Mutating a minibinder against a CpXC domain-containing protein

The target was a CpXC domain-containing protein from an Erysipelotrichaceae bacterium: MSRVTDRKFRCMKCNEIYGITTYDSVNVTIDPDIKERCLSGDIFHFECPHCHNSYMLSYPCLYHDQENKFMVWLYEDEKVIDAFESSFIEQLISLGYTLRRCTDMNSFIEKIQILDDGLDDRAVEFAKYDSFVDYIENKKRDPKEIEGIYYHGIDNDVLKINIRTIDKGATIMIPYEALLEEINNHKDLFGIDDENFPVIDSRWIIQIFEANQNIS

The starting binder had 71 residues: MPRETVDEVIAQYEEALDRMLDDPDARAERLRSPEGRRLKGAIAAHLAENGHTDEEISIAAIGIVVQRVRR

Backbone model:
Amino acid sequence: MSRVTDRKFRCMKCNEIYGITTYDSVNVTIDPDIKERCLSGDIFHFECPHCHNSYMLSYPCLYHDQENKFMVWLYEDEKVIDAFESSFIEQLISLGYTLRRCTDMNSFIEKIQILDDGLDDRAVEFAKYDSFVDYIENKKRDPKEIEGIYYHGIDNDVLKINIRTIDKGATIMIPYEALLEEINNHKDLFGIDDENFPVIDSRWIIQIFEANQNIS
Amino acid sequence: MPRETVDEVIAQYEEALDRMLDDPDARAERLRSPEGRRLKGAIAAHLAENGHTDEEISIAAIGIVVQRVRR
Repeated sequence: MSRVTDRKFRCMKCNEIYGITTYDSVNVTIDPDIKERCLSGDIFHFECPHCHNSYMLSYPCLYHDQENKFMVWLYEDEKVIDAFESSFIEQLISLGYTLRRCTDMNSFIEKIQILDDGLDDRAVEFAKYDSFVDYIENKKRDPKEIEGIYYHGIDNDVLKINIRTIDKGATIMIPYEALLEEINNHKDLFGIDDENFPVIDSRWIIQIFEANQNIS
Repeated sequence: MPRETVDEVIAQYEEALDRMLDDPDARAERLRSPEGRRLKGAIAAHLAENGHTDEEISIAAIGIVVQRVRR
């Protein structure tokens, strides 16, 4: 069941106080209408009813897809991981759940899209890493031009990875199954330890390759 | 046929949960303490007695933390 908190927010432009609704958690299996609002970022968007100034406000939110068995938690504080009881986490994992934490709103929205597309997000981070290396080494570009690397969808087993730069950037096409096979052939490298709500992002994939640079 | 919903059960422990989870510097230690383990066990047992599945109980346990640590 989706849970909300009504809050008071003071508009920084006109100084009027108005009510906003924030989502502590959403269950898109029970409340499917909220799913598109999560994916678009609309649940984080607020417009002052008096002066119409707009705000994007990040707040802790748990996205739960019970039918597809995943949870993505937008929460910044690393200390929270110690608050979960391992037995309940292990029960959900044994039932096939994927549990993830994201520390910013854009990563949260992207992670939800990746999991909703039915993908292994480790493979997506692997694809981002390969795309970065290809862009720098094969296309001879300066890594300082890169503003971000984003998942841009999948079509017929082909991942689209967008490298955004000051100029045009690039979209790189990578076969998903090939990455998944590589992960499955090296489970000891790509394993997710018993961390509650692990963060699987660019730092995670970089650490794997830096720790194992002797092997590649 | 459950007699109490997940929410109705958890509401009976609200004060104890708030004491356990409201301090971000102490909550992990409190949850790991004997009192914390007893509280979590009591809630899980109470949910089970009302016919909730292990999946529902585990989801509820996640929700308890999520809802209290955001405050």

The binder's fourth helix lay along a largely hydrophobic surface formed by target L62, W73, F84, F88, I89 and L92. One end reached target K69 and Y97, and the other met target R3 and D24. The second and third helices covered the target stretch from D82 to F88.

All structures and outcomes here were computed rather than measured, so each statement about binding is a prediction from a modelled interface. Mutations always refer to the binder. Each mutant was made from, and compared with, the current lead, initially the starting design.

L31I+R32M+A44G made the modelled interaction much weaker and left no reliable pose from which to read new contacts. Binder L31 had rested on target A83, R32 had grazed target D82, and A44 had packed against target F88. Glycine removes the methyl group and tends to destabilize helices, which may have contributed.

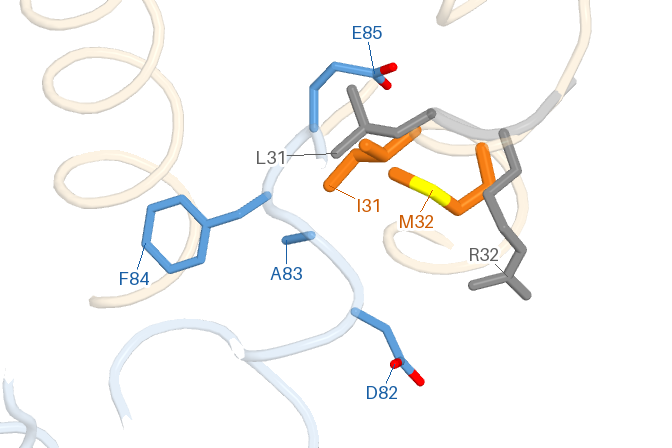
R32M and L31I near target D82, A83 and E85, laid onto the lead's pose, with old side chains gray, new ones orange and target residues blue. Dashes in these pictures mark polar contacts in a single prediction; the discussion ignores those that don't recur across predictions.

With E55R+A61G+Q67Y, the modelled interaction weakened sharply, and the binder could not be placed with confidence. Binder E55 had formed a salt bridge with target K69 and a hydrogen bond to target Y97, while Q67 had leaned on target R3. A61G removed a methyl group from against target F88, possibly loosening both the packing and the helix.

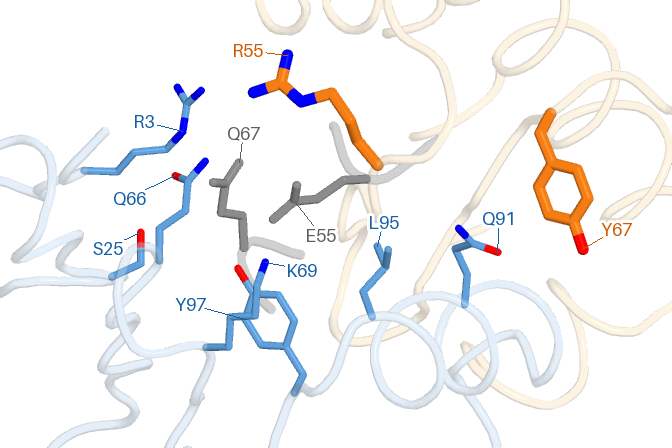
Q67Y and E55R on the lead's pose, with target R3, K69 and Y97.

A28E+E55A+Q67I also gave a far weaker modelled interaction and an uncertain pose. Binder A28 had touched target D82, so glutamate there risked repulsion between acids. Neither alanine at 55 nor isoleucine at 67 can make side-chain hydrogen bonds, but the three effects could not be separated.

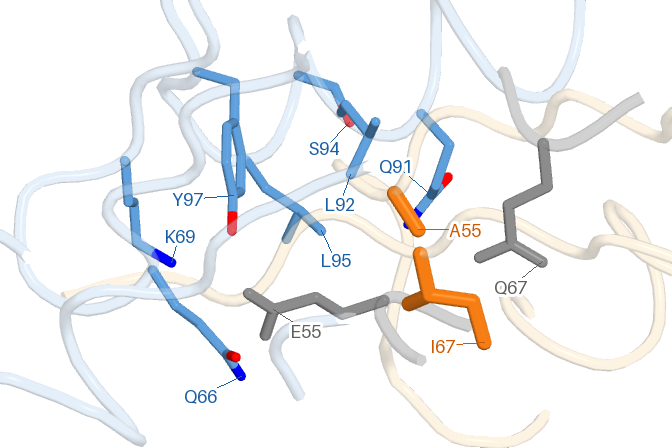
Q67I and E55A on the lead's pose, with target Q66, K69 and Y97.

K40I+Q67H strengthened the modelled interaction and became the current lead. Binder K40 had paired with target E85, whereas I40 packed against target F88, trading a salt bridge for hydrophobic contact. H67 kept the old contact with target R3, added packing on target D24 and hydrogen-bonded to target S25. A compact, polar ring plausibly suited that polar corner, although either mutation could have supplied the gain.

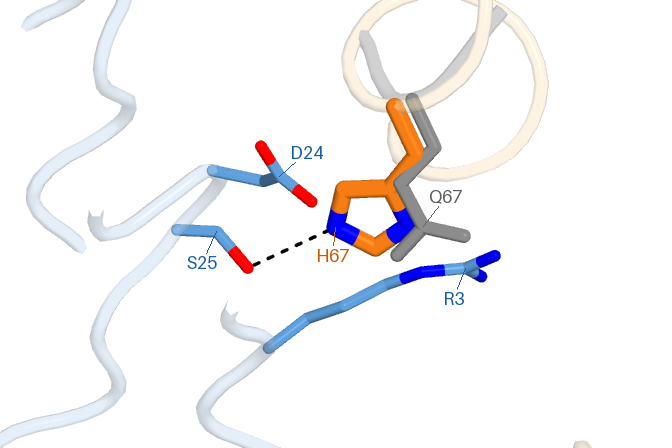
Q67H with target R3, D24 and S25.

The modelled interaction became much weaker with L31K+V66E, and no dependable pose emerged. Binder L31 had lain against target A83, and V66 against target L62, W73 and F84. Both mutations put charges on nonpolar surfaces, and burying glutamate among aromatic rings was probably especially costly.

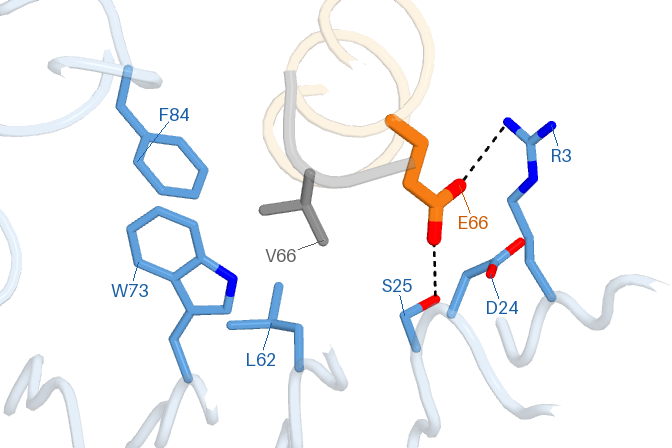
V66E with target L62, W73 and F84.

L31Q+A61D+R70S greatly weakened the modelled interaction, leaving the placement unresolved. Binder R70 had packed on target P60 and formed a salt bridge with target D24, which serine could not reproduce. The other mutations brought an amide to target A83 and an acid to target F88, the latter a likely mismatch for a hydrophobic ring.

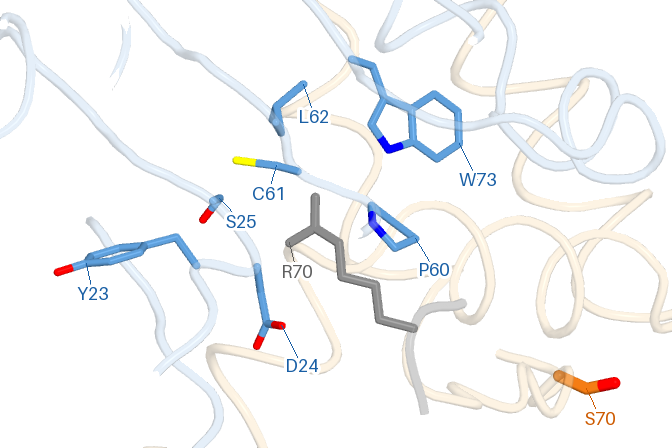
R70S on the lead's pose, with target D24, P60 and W73.

For V6F+A28E+R70V, the modelled interaction was far weaker and the pose unreliable. Binder V6 had no consistent target contact, A28 had only brushed target K79 and A83, and R70 had paired with target D24. Valine removed that pairing, while the other mutations added bulk, with no clear sign of which mattered.

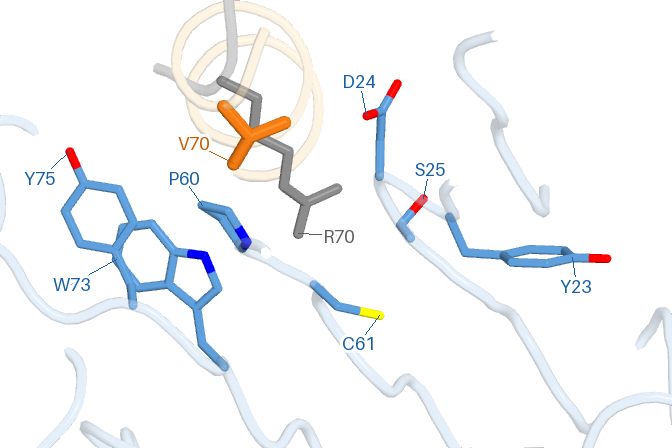
R70V on the lead's pose, with target D24, P60 and Y75.

L31V+R37K+S58K produced a much weaker modelled interaction with no credible pose. Valine shortened the binder side chain facing target A83, and lysine kept the charge with which R37 had paired with target E85. Binder S58 had nestled among target F88, Q91 and L92, where a long, charged side chain probably lacked room.

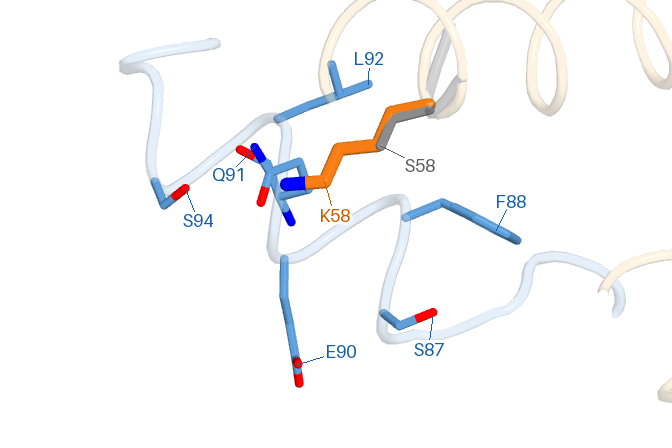
S58K on the lead's pose, with target F88, Q91 and L92.

V6F+L31Y+E55W weakened the modelled interaction severely, and the binder found no trustworthy position. Tryptophan replaced an acid that had engaged target K69, L95 and Y97, tyrosine replaced the leucine on target A83, and position 6 had made no lasting contact. Three larger aromatic side chains may have crowded the interface or the binder's own fold.

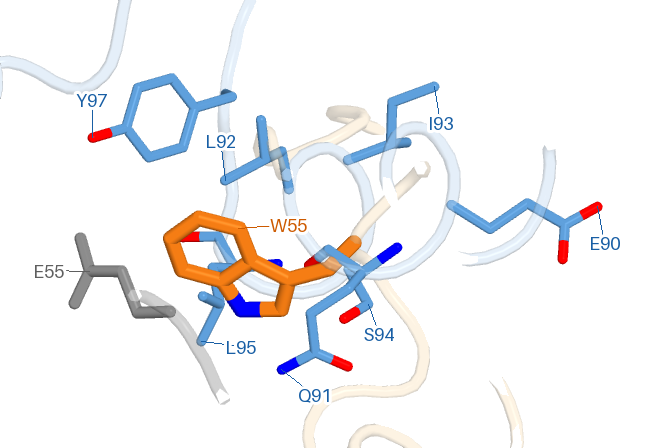
E55W on the lead's pose, with target Q91, L95 and Y97.

R32N+A44P left the modelled interaction essentially unchanged, so the current lead stayed. Binder N32 lost the faint contact with target D82, while P44 packed on target F88 as alanine had. Elsewhere, binder I40 shifted from target F88 to E85, V65 gained contact with target A83, and R27 lost its hydrogen bond to target Y75. Proline often disrupts helices, but here its small nonpolar ring seemed tolerated.

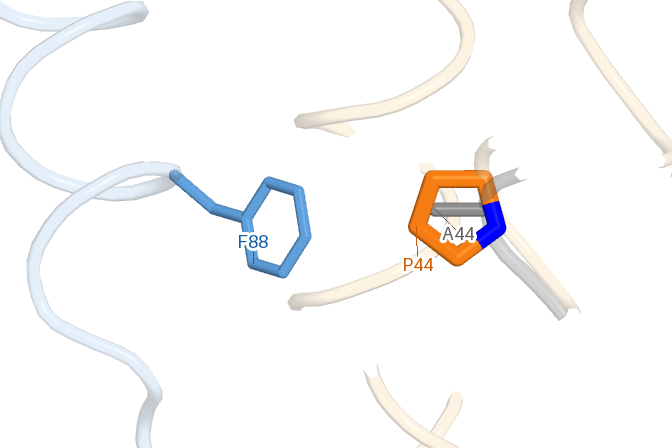
A44P with target F88.

The modelled interaction fell steeply with V6F+H67Q, and the pose became uncertain. Glutamine replaced the histidine that had touched target R3 and D24 and hydrogen-bonded to target S25. Yet the starting design had held a pose with Q67, and every mutant containing V6F had lost its pose. That suggested a folding problem at binder position 6, although V6F was never tested alone.

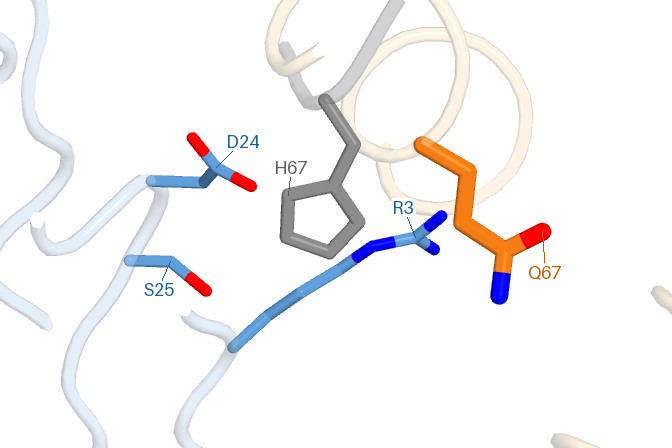
H67Q on the lead's pose, with target R3, D24 and S25.

R27A+V65K left the modelled interaction far weaker, without a convincing pose. Binder R27 had hydrogen-bonded to target Y75, but that bond had already disappeared in R32N+A44P at no net cost. The likelier problem was a charged lysine where binder V65 had packed on target F84.

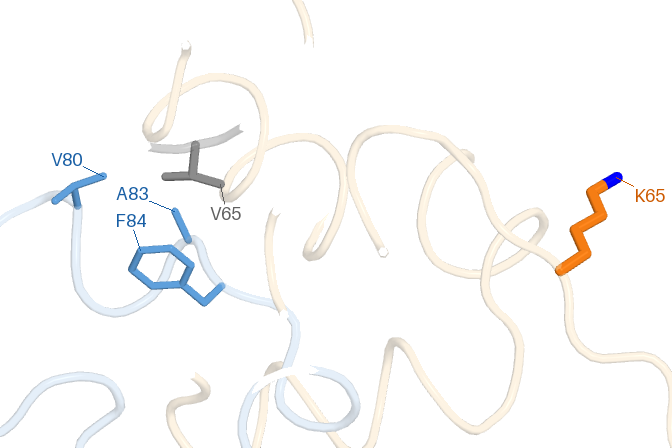
V65K on the lead's pose, with target V80, A83 and F84.

With R37H+A44W, the modelled interaction got weaker. Binder H37 only skimmed target E85, where arginine had made a salt bridge. W44 still packed on target F88, but binder I40 lost that contact, perhaps displaced by the large ring. Hydrogen bonds from binder R27 to target Y75 and binder E55 to target Y97 also disappeared, and new packing on target M71, D82 and A83 apparently did not compensate.

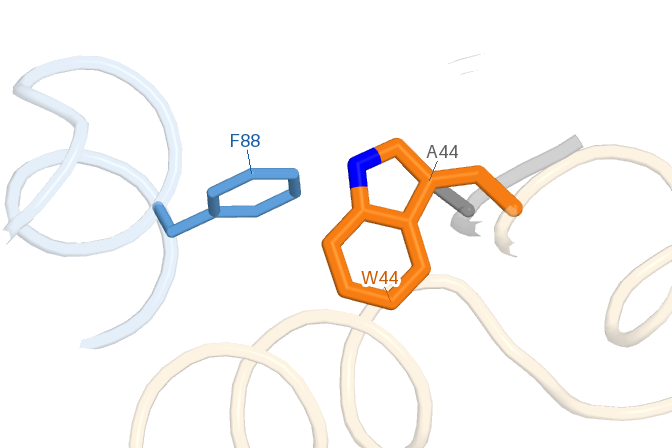
A44W with target F88.

L31F+R70G gave a stronger modelled interaction and became the current lead, retaining I40 and H67. Binder F31 packed on target A83 as leucine had. G70 gave up the salt bridge with target D24 and only grazed target R7, P60 and Y75. Target Y75 lost its hydrogen bond to binder R27 but gained one to the backbone of binder V69, and binder V65 gained contact with target A83. Glycine may have let the binder's tail settle in a way serine and valine could not, although its effect was not separated from that of F31.

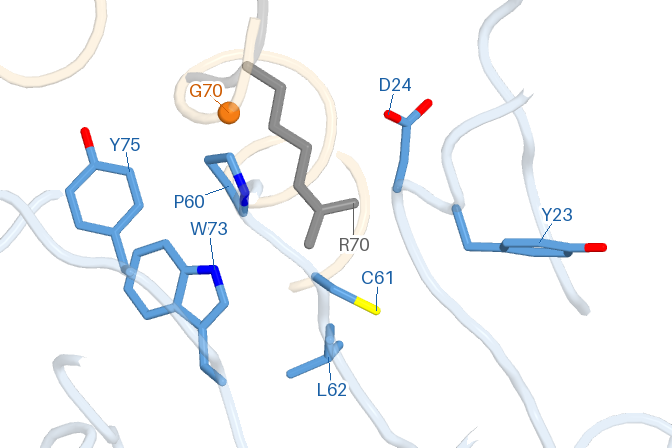
R70G with target D24, P60 and Y75.

R32A+E55K+S58A made the modelled interaction stronger, and all three mutations passed into the current lead. Binder A58 kept serine's contacts with target F88, Q91 and L92, and probably suited them better by being nonpolar and favoring a helix. K55 still packed on target L95 but lost the polar bonds to target K69 and Y97, so those were dispensable here. The contacts did not explain why lysine fared differently from the earlier arginine, which had come with other mutations. Binder A32 touched target D82 more lightly than arginine had, H67 lost contact with target D24, and the G70 backbone gained a hydrogen bond to target R7.

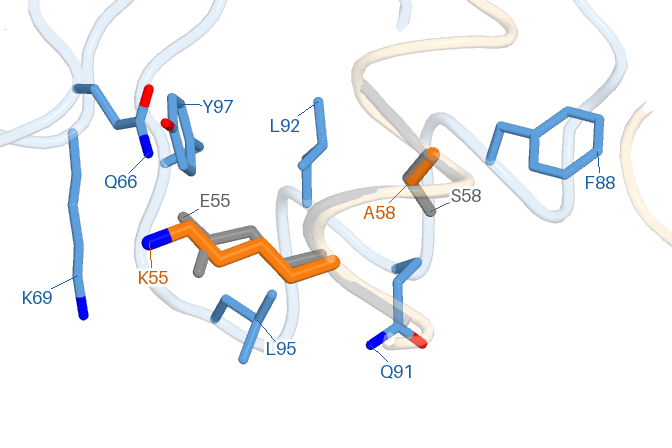
E55K and S58A with target K69, F88, L92 and L95.

A28I+V65P+V69L made the modelled interaction much weaker, with no well-defined pose. Binder A28 had packed on target V80, V65 on target F84, and V69 on target W73, Y75 and V80. Proline may have distorted the main binding helix, while the two larger side chains could have competed for space around target V80.

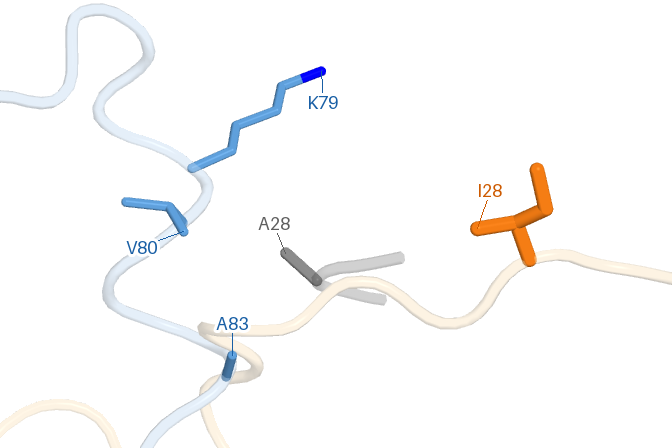
A28I on the lead's pose, with target K79, V80 and A83.

The best design overall carried L31F+R32A+K40I+E55K+S58A+Q67H+R70G. Its modelled interaction was far stronger than the starting design's, and its interface was predicted with confidence.

Its sequence was: MPRETVDEVIAQYEEALDRMLDDPDARAERFASPEGRRLIGAIAAHLAENGHTDKEIAIAAIGIVVHRVGR

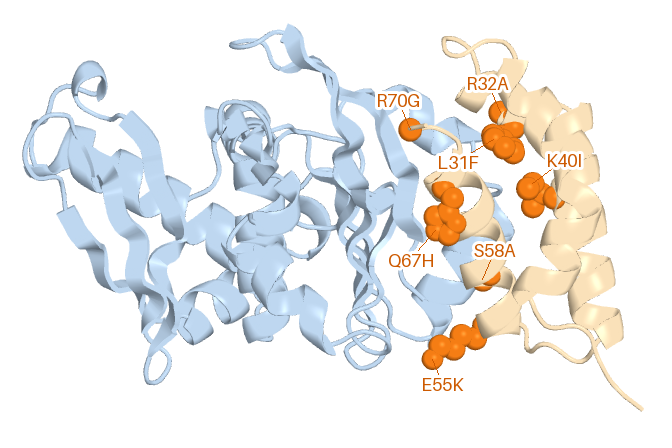
The final complex, with the target pale blue, the binder pale orange and side chains that differ from the start as orange spheres.

The predictions favored a closely fitted, nonpolar face on the binder's fourth helix. Binder A58 and A61 sat against target F88, I62 reached target F84, I89, L92 and F197, and V65, V66 and V69 covered the patch formed by target W73, V80 and F84. From the other helices, I40 and a small residue at 44 added packing on target F88, while A28 and F31 met target V80 and A83.

Around that core, the predictions favored well-placed polar groups. Binder D7 paired with target R3, H67 hydrogen-bonded to target S25, and R37 bonded to the target backbone from D82 to F84. A tail with glycine at 70 made backbone hydrogen bonds to target R7 and Y75, while the starting salt bridges at binder positions 40, 55 and 70 could be given up.

The predictions argued against charges at binder positions 58, 61, 65 and 66, extra bulk at 6, 28 and 44, glycine at 44 or 61, and proline at 65. Because every mutant combined several mutations, these preferences remained inferences about individual positions.